# Minibinder mutations against an archaeal thioredoxin-like protein

A loop methionine stands out at this site on the target, an archaeal thioredoxin-like fold domain-containing protein. It lies near a short helix bearing leucine, isoleucine and arginine, and a 94-residue minibinder covers the patch with its first and third helices. All structures and binding effects here are computed, not measured.

Target: MNVTFFKSKDCPQCPRAQQVLEETIEELGADISVRYVDISTQDGRIEALNSMVMNTPSLVVEEEVYGKDYLLDKSRLKEILAV

Starting binder: MESESEAEILIEILKAFLSFLQDELKQDEEEFIKKFKKNKTLYKNGKKFAKKVEKIAEESDPEYKKEIKEFAEQIIKILEKIEKAADENEEENQ

The two are predicted to dock like this:
Amino acid sequence: MNVTFFKSKDCPQCPRAQQVLEETIEELGADISVRYVDISTQDGRIEALNSMVMNTPSLVVEEEVYGKDYLLDKSRLKEILAV
Amino acid sequence: MESESEAEILIEILKAFLSFLQDELKQDEEEFIKKFKKNKTLYKNGKKFAKKVEKIAEESDPEYKKEIKEFAEQIIKILEKIEKAADENEEENQ
Repeated sequence: MNVTFFKSKDCPQCPRAQQVLEETIEELGADISVRYVDISTQDGRIEALNSMVMNTPSLVVEEEVYGKDYLLDKSRLKEILAV
Repeated sequence: MESESEAEILIEILKAFLSFLQDELKQDEEEFIKKFKKNKTLYKNGKKFAKKVEKIAEESDPEYKKEIKEFAEQIIKILEKIEKAADENEEENQ
């Protein structure tokens, strides 16, 4: 399973969201590959546009965008990653 | 404050894509049409993004609304011009 995590430099919740994501993947024992995109870069901004990502932190799973409400809640994050 | 930060993110994304399109437009229009046909997904998603952000901005602070509208309208105008040109080329080849 491949997912994309969108972050930026001026994002206070991004470090915690990344920690929750990585802990959740470890707890699930899932073979999940995470690609990281920094939208503080030109290429990262274009990637965000192409994925319809409108803020950070965001996680894209199978073309669906999930925001901080999921990324700060392990229970909800487990639901979207367990498939 | 969070809504202000979110609007600034959207503005920066629009600016980045507008700059990308302007660089392509400065080249040859026929080359731009070829790139558009080869990578339709990016350009269609970019147009969709610009329209969606413009709609969201209607409920935003007037200053953010103005800036978003300026960038989004330029993006949409460029893409509609290239879409029309690409469609005309396909009709000619039929």

Each design mutates the working design, meaning the best one so far, and is compared with it. Mutations are always in the binder.

Design 1. F20P and G46E change a helix 1 phenylalanine that rests on target I46 and a helix 3 glycine that grazes target L49. According to the prediction, the pair makes the binder much worse at holding the target. No reliable placement emerges. Proline may disrupt the helix, and glutamate may crowd a charge against the leucine, but their effects cannot be separated.

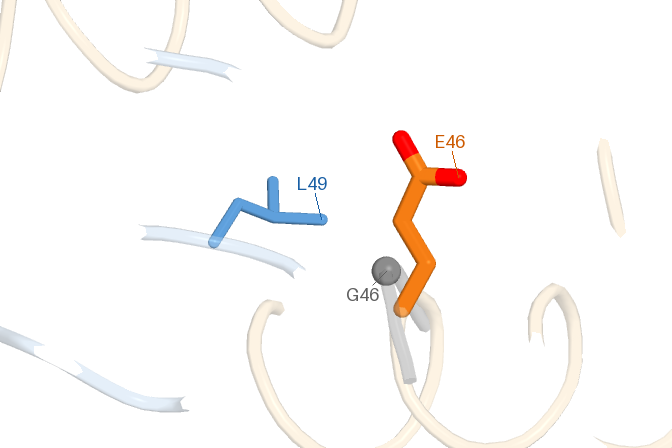
G46E near target L49, with the variant laid onto the earlier pose, the old side chain gray, the new one orange and target residues blue. Here and below, any dashes link polar atoms that lie close in one sampled model; the description keeps to bonds found in a majority of the models.

Design 2. E6Q and I13Q replace helix 1 residues that lie against target N55 and against target R45 and L49, respectively. The predicted direction for binding is sharply downward, and the binder's position becomes uncertain. E6Q only removes a charge, so the likelier cause is the polar amide that I13Q brings to a hydrophobic contact.

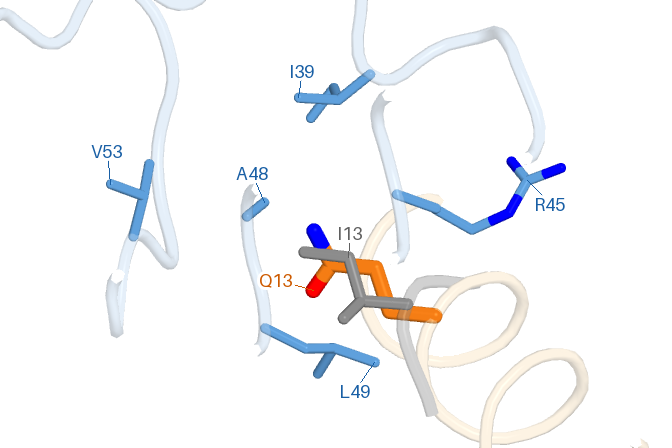
I13Q among target I39, R45, A48, L49 and V53.

Design 3. L10V shortens a helix 1 contact with target M54, while L42F enlarges a helix 3 contact with target N50. This form is predicted to perform on a par with the working design, which is retained. Binder V10 still meets M54, and F42 touches target I46 and N50, with a backbone hydrogen bond to the latter. Binder I56 gains M54 as E12 loses target R45. Both mutations keep hydrophobic character, which may explain the tolerance, though opposing effects could also cancel.

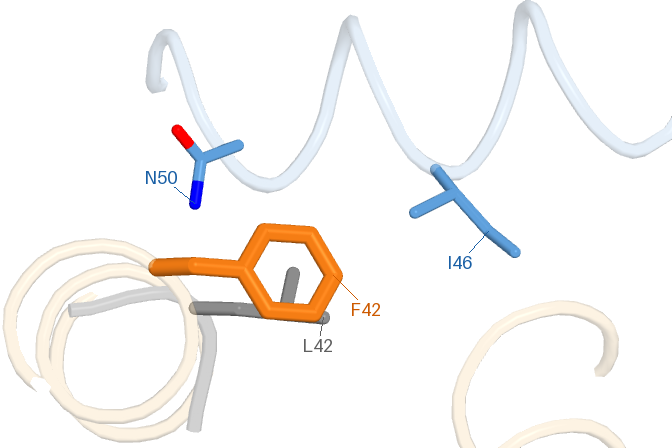
L42F beside target I46 and N50.

Design 4. E2Y replaces a loop glutamate salt-bridged to target K68, and F20E replaces the ring on target I46. The variant is expected to bind far more weakly than the working design. Binder Y2 finds no lasting partner, while E20 stays on I46, joined by F17. Binder K52 loses target M52, and binder V53 loses target M54. Either the broken salt bridge or a carboxylate against isoleucine could be responsible.

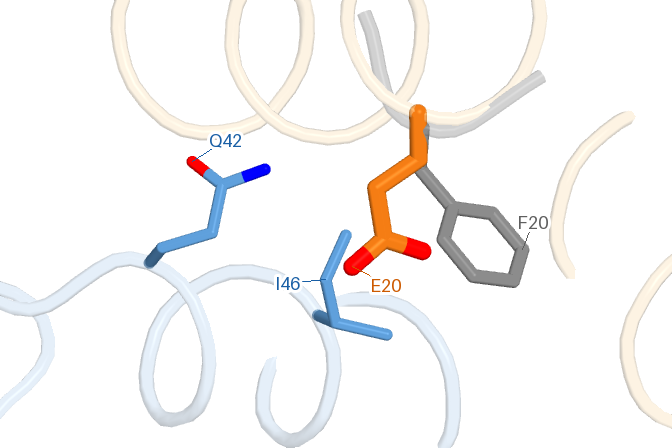
F20E beside target Q42 and I46.

Design 5. A16D alters a helix 1 alanine that sits against target R45 and hydrogen-bonds through its backbone to target Q42. The prediction has the binder holding the target much less well. Aspartate forms a salt bridge with R45, but the Q42 bond disappears, as do the contacts of binder E12 with R45 and binder F20 with target I46. Space here seems too tight for a new ion pair to repay the disturbed packing.

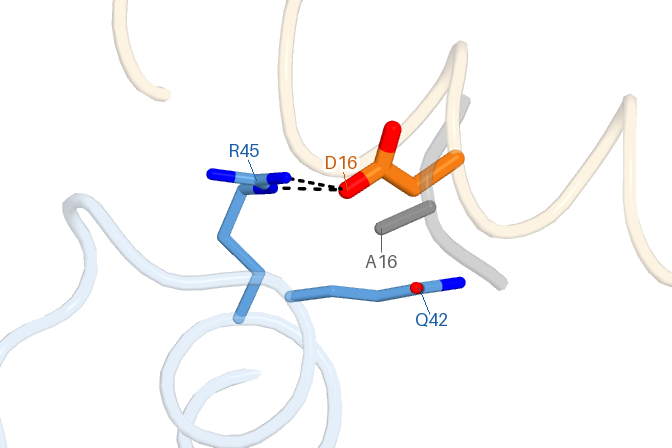
A16D with target Q42 and R45.

Design 6. E12A and A16R change helix 1 residues that both touch target R45, with A16 also bonded to target Q42. Predicted binding moves steeply downward, with no dependable pose. A long, positive side chain beside R45, just as a nearby negative charge is removed, plausibly brings both crowding and repulsion.

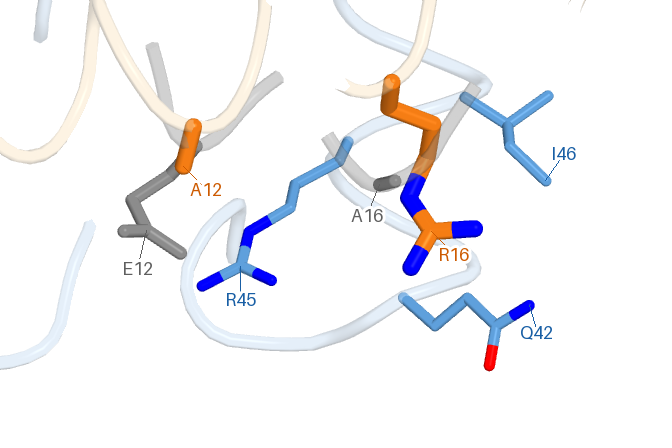
A16R and E12A near target Q42, R45 and I46.

Design 7. I9L and I13M exchange helix 1 isoleucines for other hydrophobic residues. Binder I9 lightly brushes target I39, M54, N55 and T56, while I13 lies on target R45 and L49. This form is predicted to perform far worse than the working design, and its docking is unresolved. Hydrophobicity alone appears insufficient, and isoleucine's branched shape may matter at either position or both.

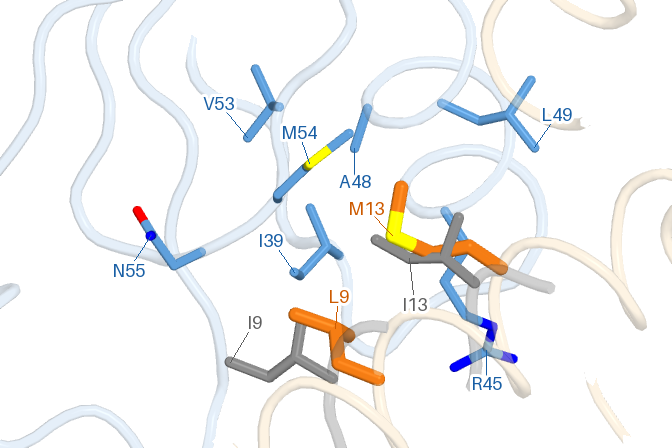
I13M and I9L facing target I39, R45, L49, M54 and N55.

Design 8. I9Q comes with N45S. Binder I9 skims the target loop around M54, and N45, on helix 3, hydrogen-bonds to target N50, including its backbone. Much weaker binding is expected, and no trustworthy complex is found. Serine may be too short to preserve those bonds, and glutamine may suit the hydrophobic surroundings of position 9 poorly.

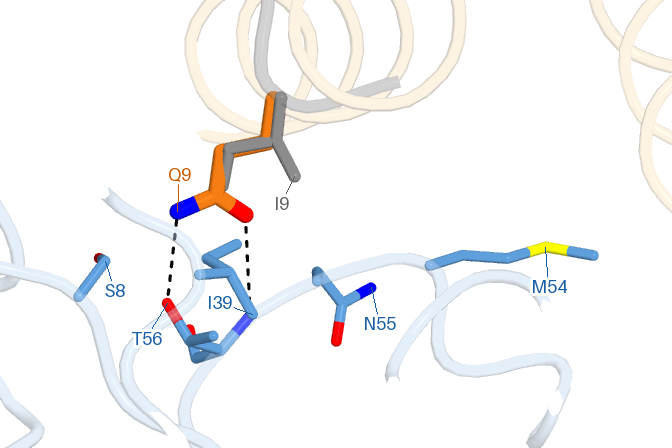
I9Q near target I39, M54, N55 and T56.

Design 9. F17W and F49R replace phenylalanines on helices 1 and 3. Both meet target L49, and F49 also spans target M52 and M54. According to the prediction, the binder becomes much worse at holding the target and has no settled position. Tryptophan could overfill the space, while arginine would put a charge at the hydrophobic center of the site.

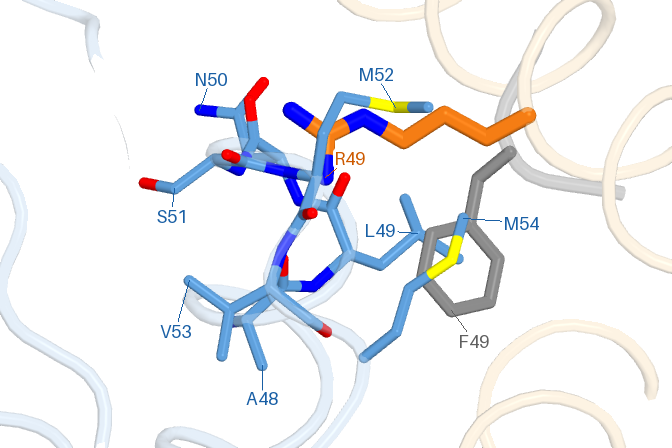
F49R near target L49, M52 and M54, with the variant laid onto the earlier pose.

Design 10. I9S alone replaces the isoleucine in glancing contact with target I39, M54, N55 and T56. The computed trend in binding is strongly downward, and the binder cannot be placed reliably. Such light contacts do not explain so large a loss. Isoleucine may fill a recess or support helix 1 in a way that small, polar serine cannot.

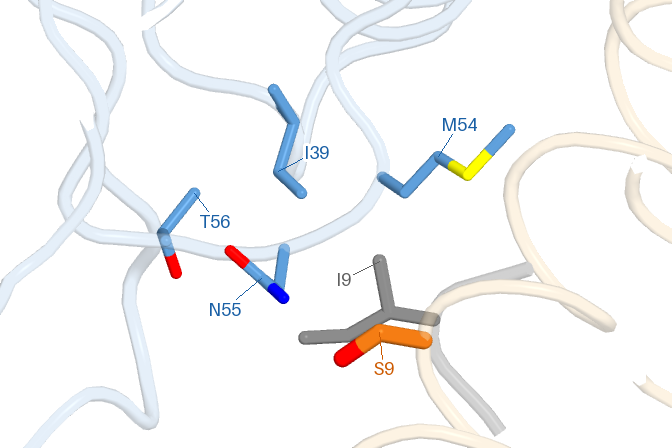
I9S with target I39, M54, N55 and T56.

Design 11. F17L changes the ring on target L49, and K48R changes a helix 3 lysine lying along target M52. The predicted performance falls far below that of the working design, with no convincing pose. Since K48R preserves charge and a long side chain, the lost aromatic surface is the more natural suspect, though neither mutation is tested alone.

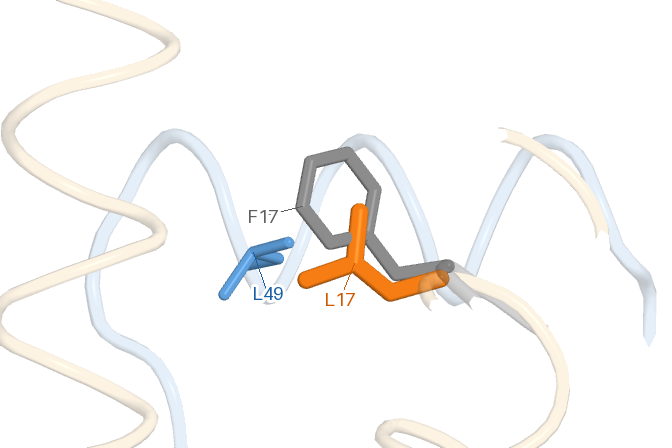
F17L beside target L49.

Design 12. E12A trims a contact with target R45, and F49L removes the ring spanning target L49, M52 and M54. The variant is expected to bind more weakly than the working design. Binder A12 still touches R45, and the new leucine keeps target L49 and M54 but misses M52. Binder K48 also loses M52, and N45 retains only its bond to the backbone of target N50. Binder I13 gains M54, and L42 gains target I46 and L49. A smaller residue at position 49 may let the helices shift, although E12A could contribute.

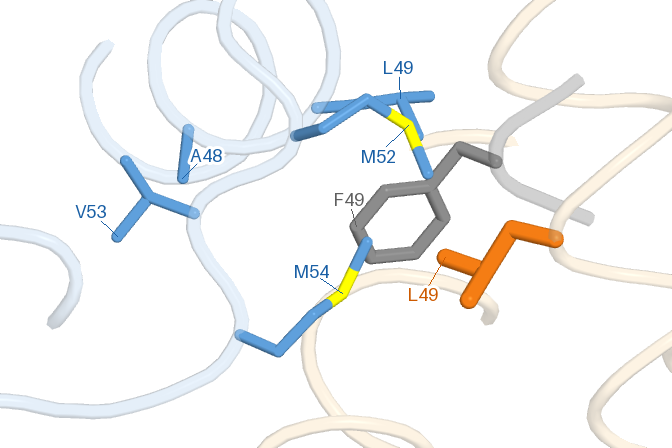
F49L among target L49, M52 and M54.

Design 13. I9A shrinks the residue skimming target I39 and the M54 loop, while F49Y adds a hydroxyl to the ring on target L49, M52 and M54. The prediction makes this binder far worse at holding the target, leaving its placement in doubt. Given the result with I9S, lost bulk at position 9 might suffice, so tyrosine's share is unknown.

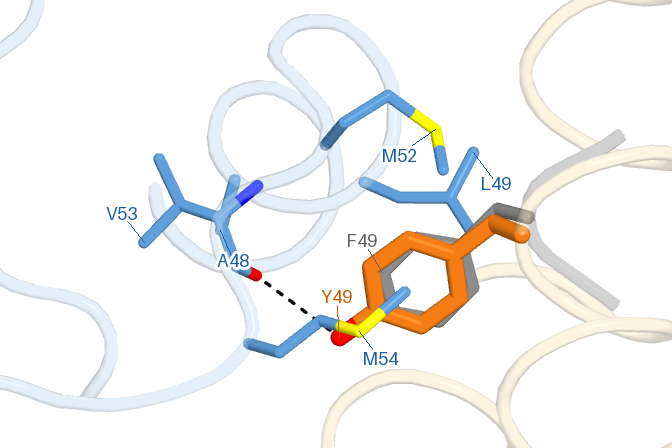
F49Y facing target L49, M52 and M54.

Design 14. V53M lengthens a helix 3 valine that touches target M54. The predicted effect on binding is a large drop. The new methionine makes no consistent target contact, binder K52 loses target M52, and binder F17 gains target I46. Compact valine probably fits beside M54 where a longer, flexible chain cannot settle.

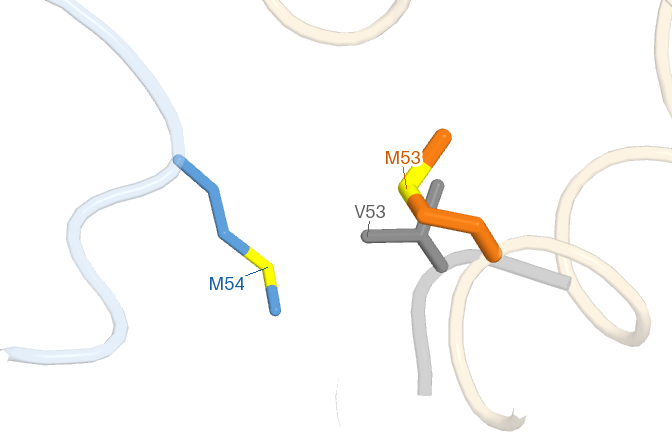
V53M near target M54.

Design 15. L10I moves the branch point of a helix 1 residue lying against target M54. This form is predicted to perform better than the working design and takes its place. Binder I10 keeps M54, I56 now touches it too, and I13 gains target A48. The altered shape seems to seat neighboring residues more closely. The I56 contact also appears in design 3, which has the similarly branched valine here but no overall gain, so that contact may not be the whole explanation.

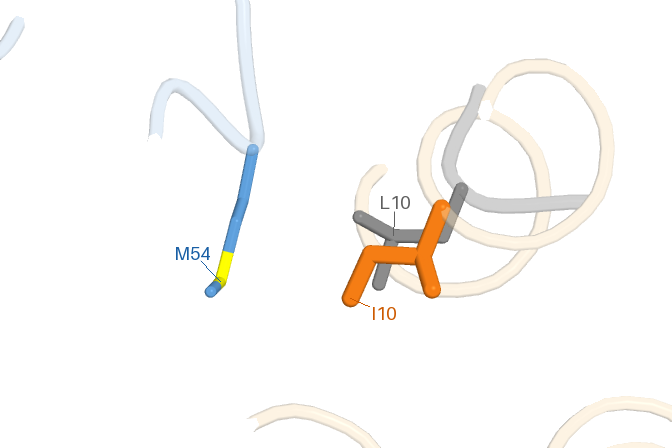
L10I against target M54.

Design 16. T41S and E91L are added to the L10I binder. On helix 3, T41 only grazes target N50, and on helix 4, E91 has no persistent target contact. Stronger binding is expected, and both mutations are carried forward. Binder S41 still just brushes N50, and L91 likewise has no regular partner. The contacts do not explain the gain, and neither mutation can be credited separately.

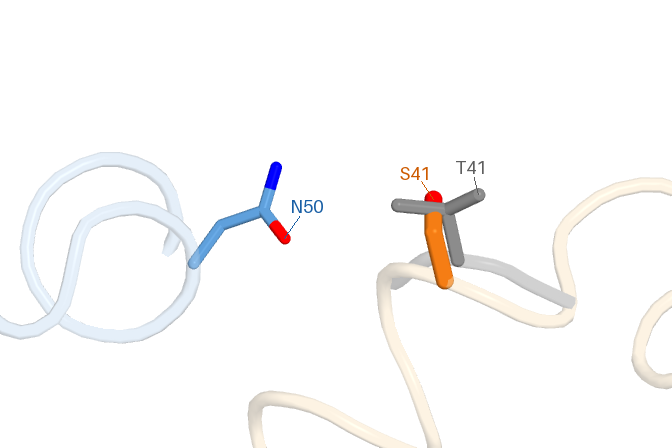
T41S near target N50.

Design 17. I9F and I13Q act on a working design in which I9 now rests on target N55, and I13 on target R45, A48 and L49. According to the prediction, they make the binder much worse at holding the target. No credible pose remains. Added bulk at position 9 and added polarity at position 13 could each unseat helix 1.

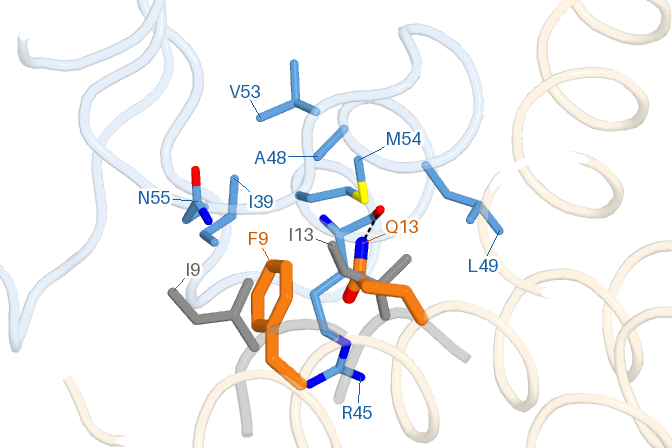
I13Q and I9F facing target R45, A48, L49, M54 and N55.

Design 18. I13Q alone replaces the isoleucine on target R45, A48 and L49. Predicted binding heads sharply downward, again without a reliable pose. This mutation is therefore damaging by itself and could account for designs 2 and 17. An amide presumably cannot stand in for hydrocarbon against alanine, leucine and the arginine's aliphatic stem.

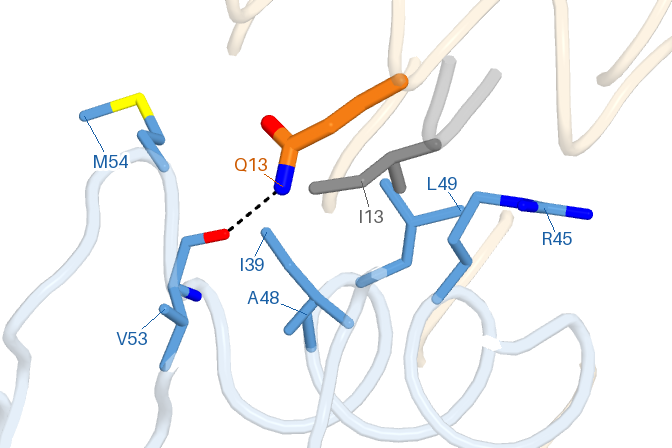
I13Q with target R45, A48 and L49.

Design 19. I9F alone replaces the isoleucine on target N55. This form is predicted to perform far worse than the working design. The ring reaches target I39, V53, M54, N55 and T56, and binder A16 regains its backbone bond to target Q42, but binder E6 loses N55. Broader contact need not mean a better fit, and the ring may displace the start of helix 1.

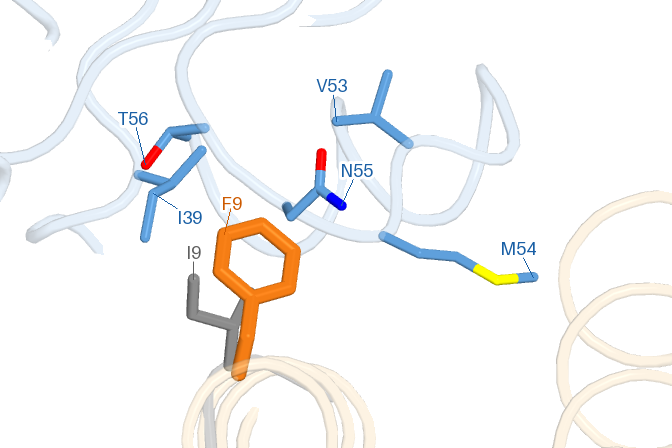
I9F among target I39, V53, M54, N55 and T56.

The best binder overall is design 16, carrying L10I, T41S and E91L. It has a confidently modelled interface and is predicted to bind better than the start.

Final binder: MESESEAEIIIEILKAFLSFLQDELKQDEEEFIKKFKKNKSLYKNGKKFAKKVEKIAEESDPEYKKEIKEFAEQIIKILEKIEKAADENELENQ

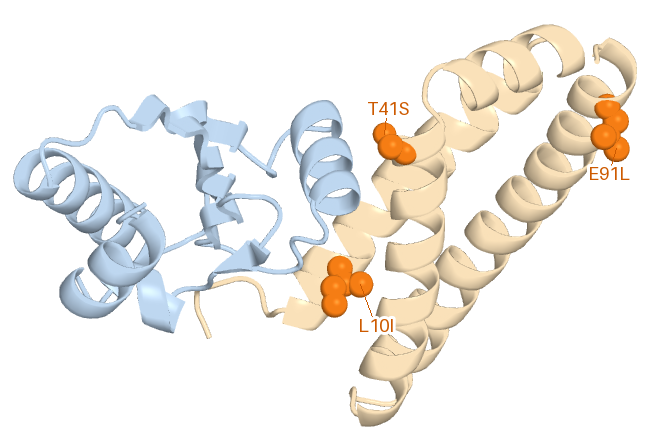
The final complex, with the target pale blue, the binder pale orange and side chains that differ from the start shown as orange spheres.

The predictions favor closely fitted hydrophobic side chains around target L49 and M54. Binder I13 and F17 meet L49, binder I10, V53 and I56 surround M54, and F49 bridges the two while reaching target M52. Isoleucine is preferred to leucine at position 10, and no tested replacement for I9 succeeds, whether smaller, larger or polar. The case for the phenylalanines, including F20 on target I46, rests on paired mutations and is less certain.

At the edges, the favored binder keeps a small A16 against target R45, the hydrogen-bonding N45 on target N50, and the stems of K48 and K52 along target M52. Position 42 appears to accept leucine or phenylalanine. The predictions argue against polar residues in the hydrophobic patch, charge at position 16 and extra bulk at binder positions 9 and 53, even when a mutation adds a salt bridge or touches more of the target.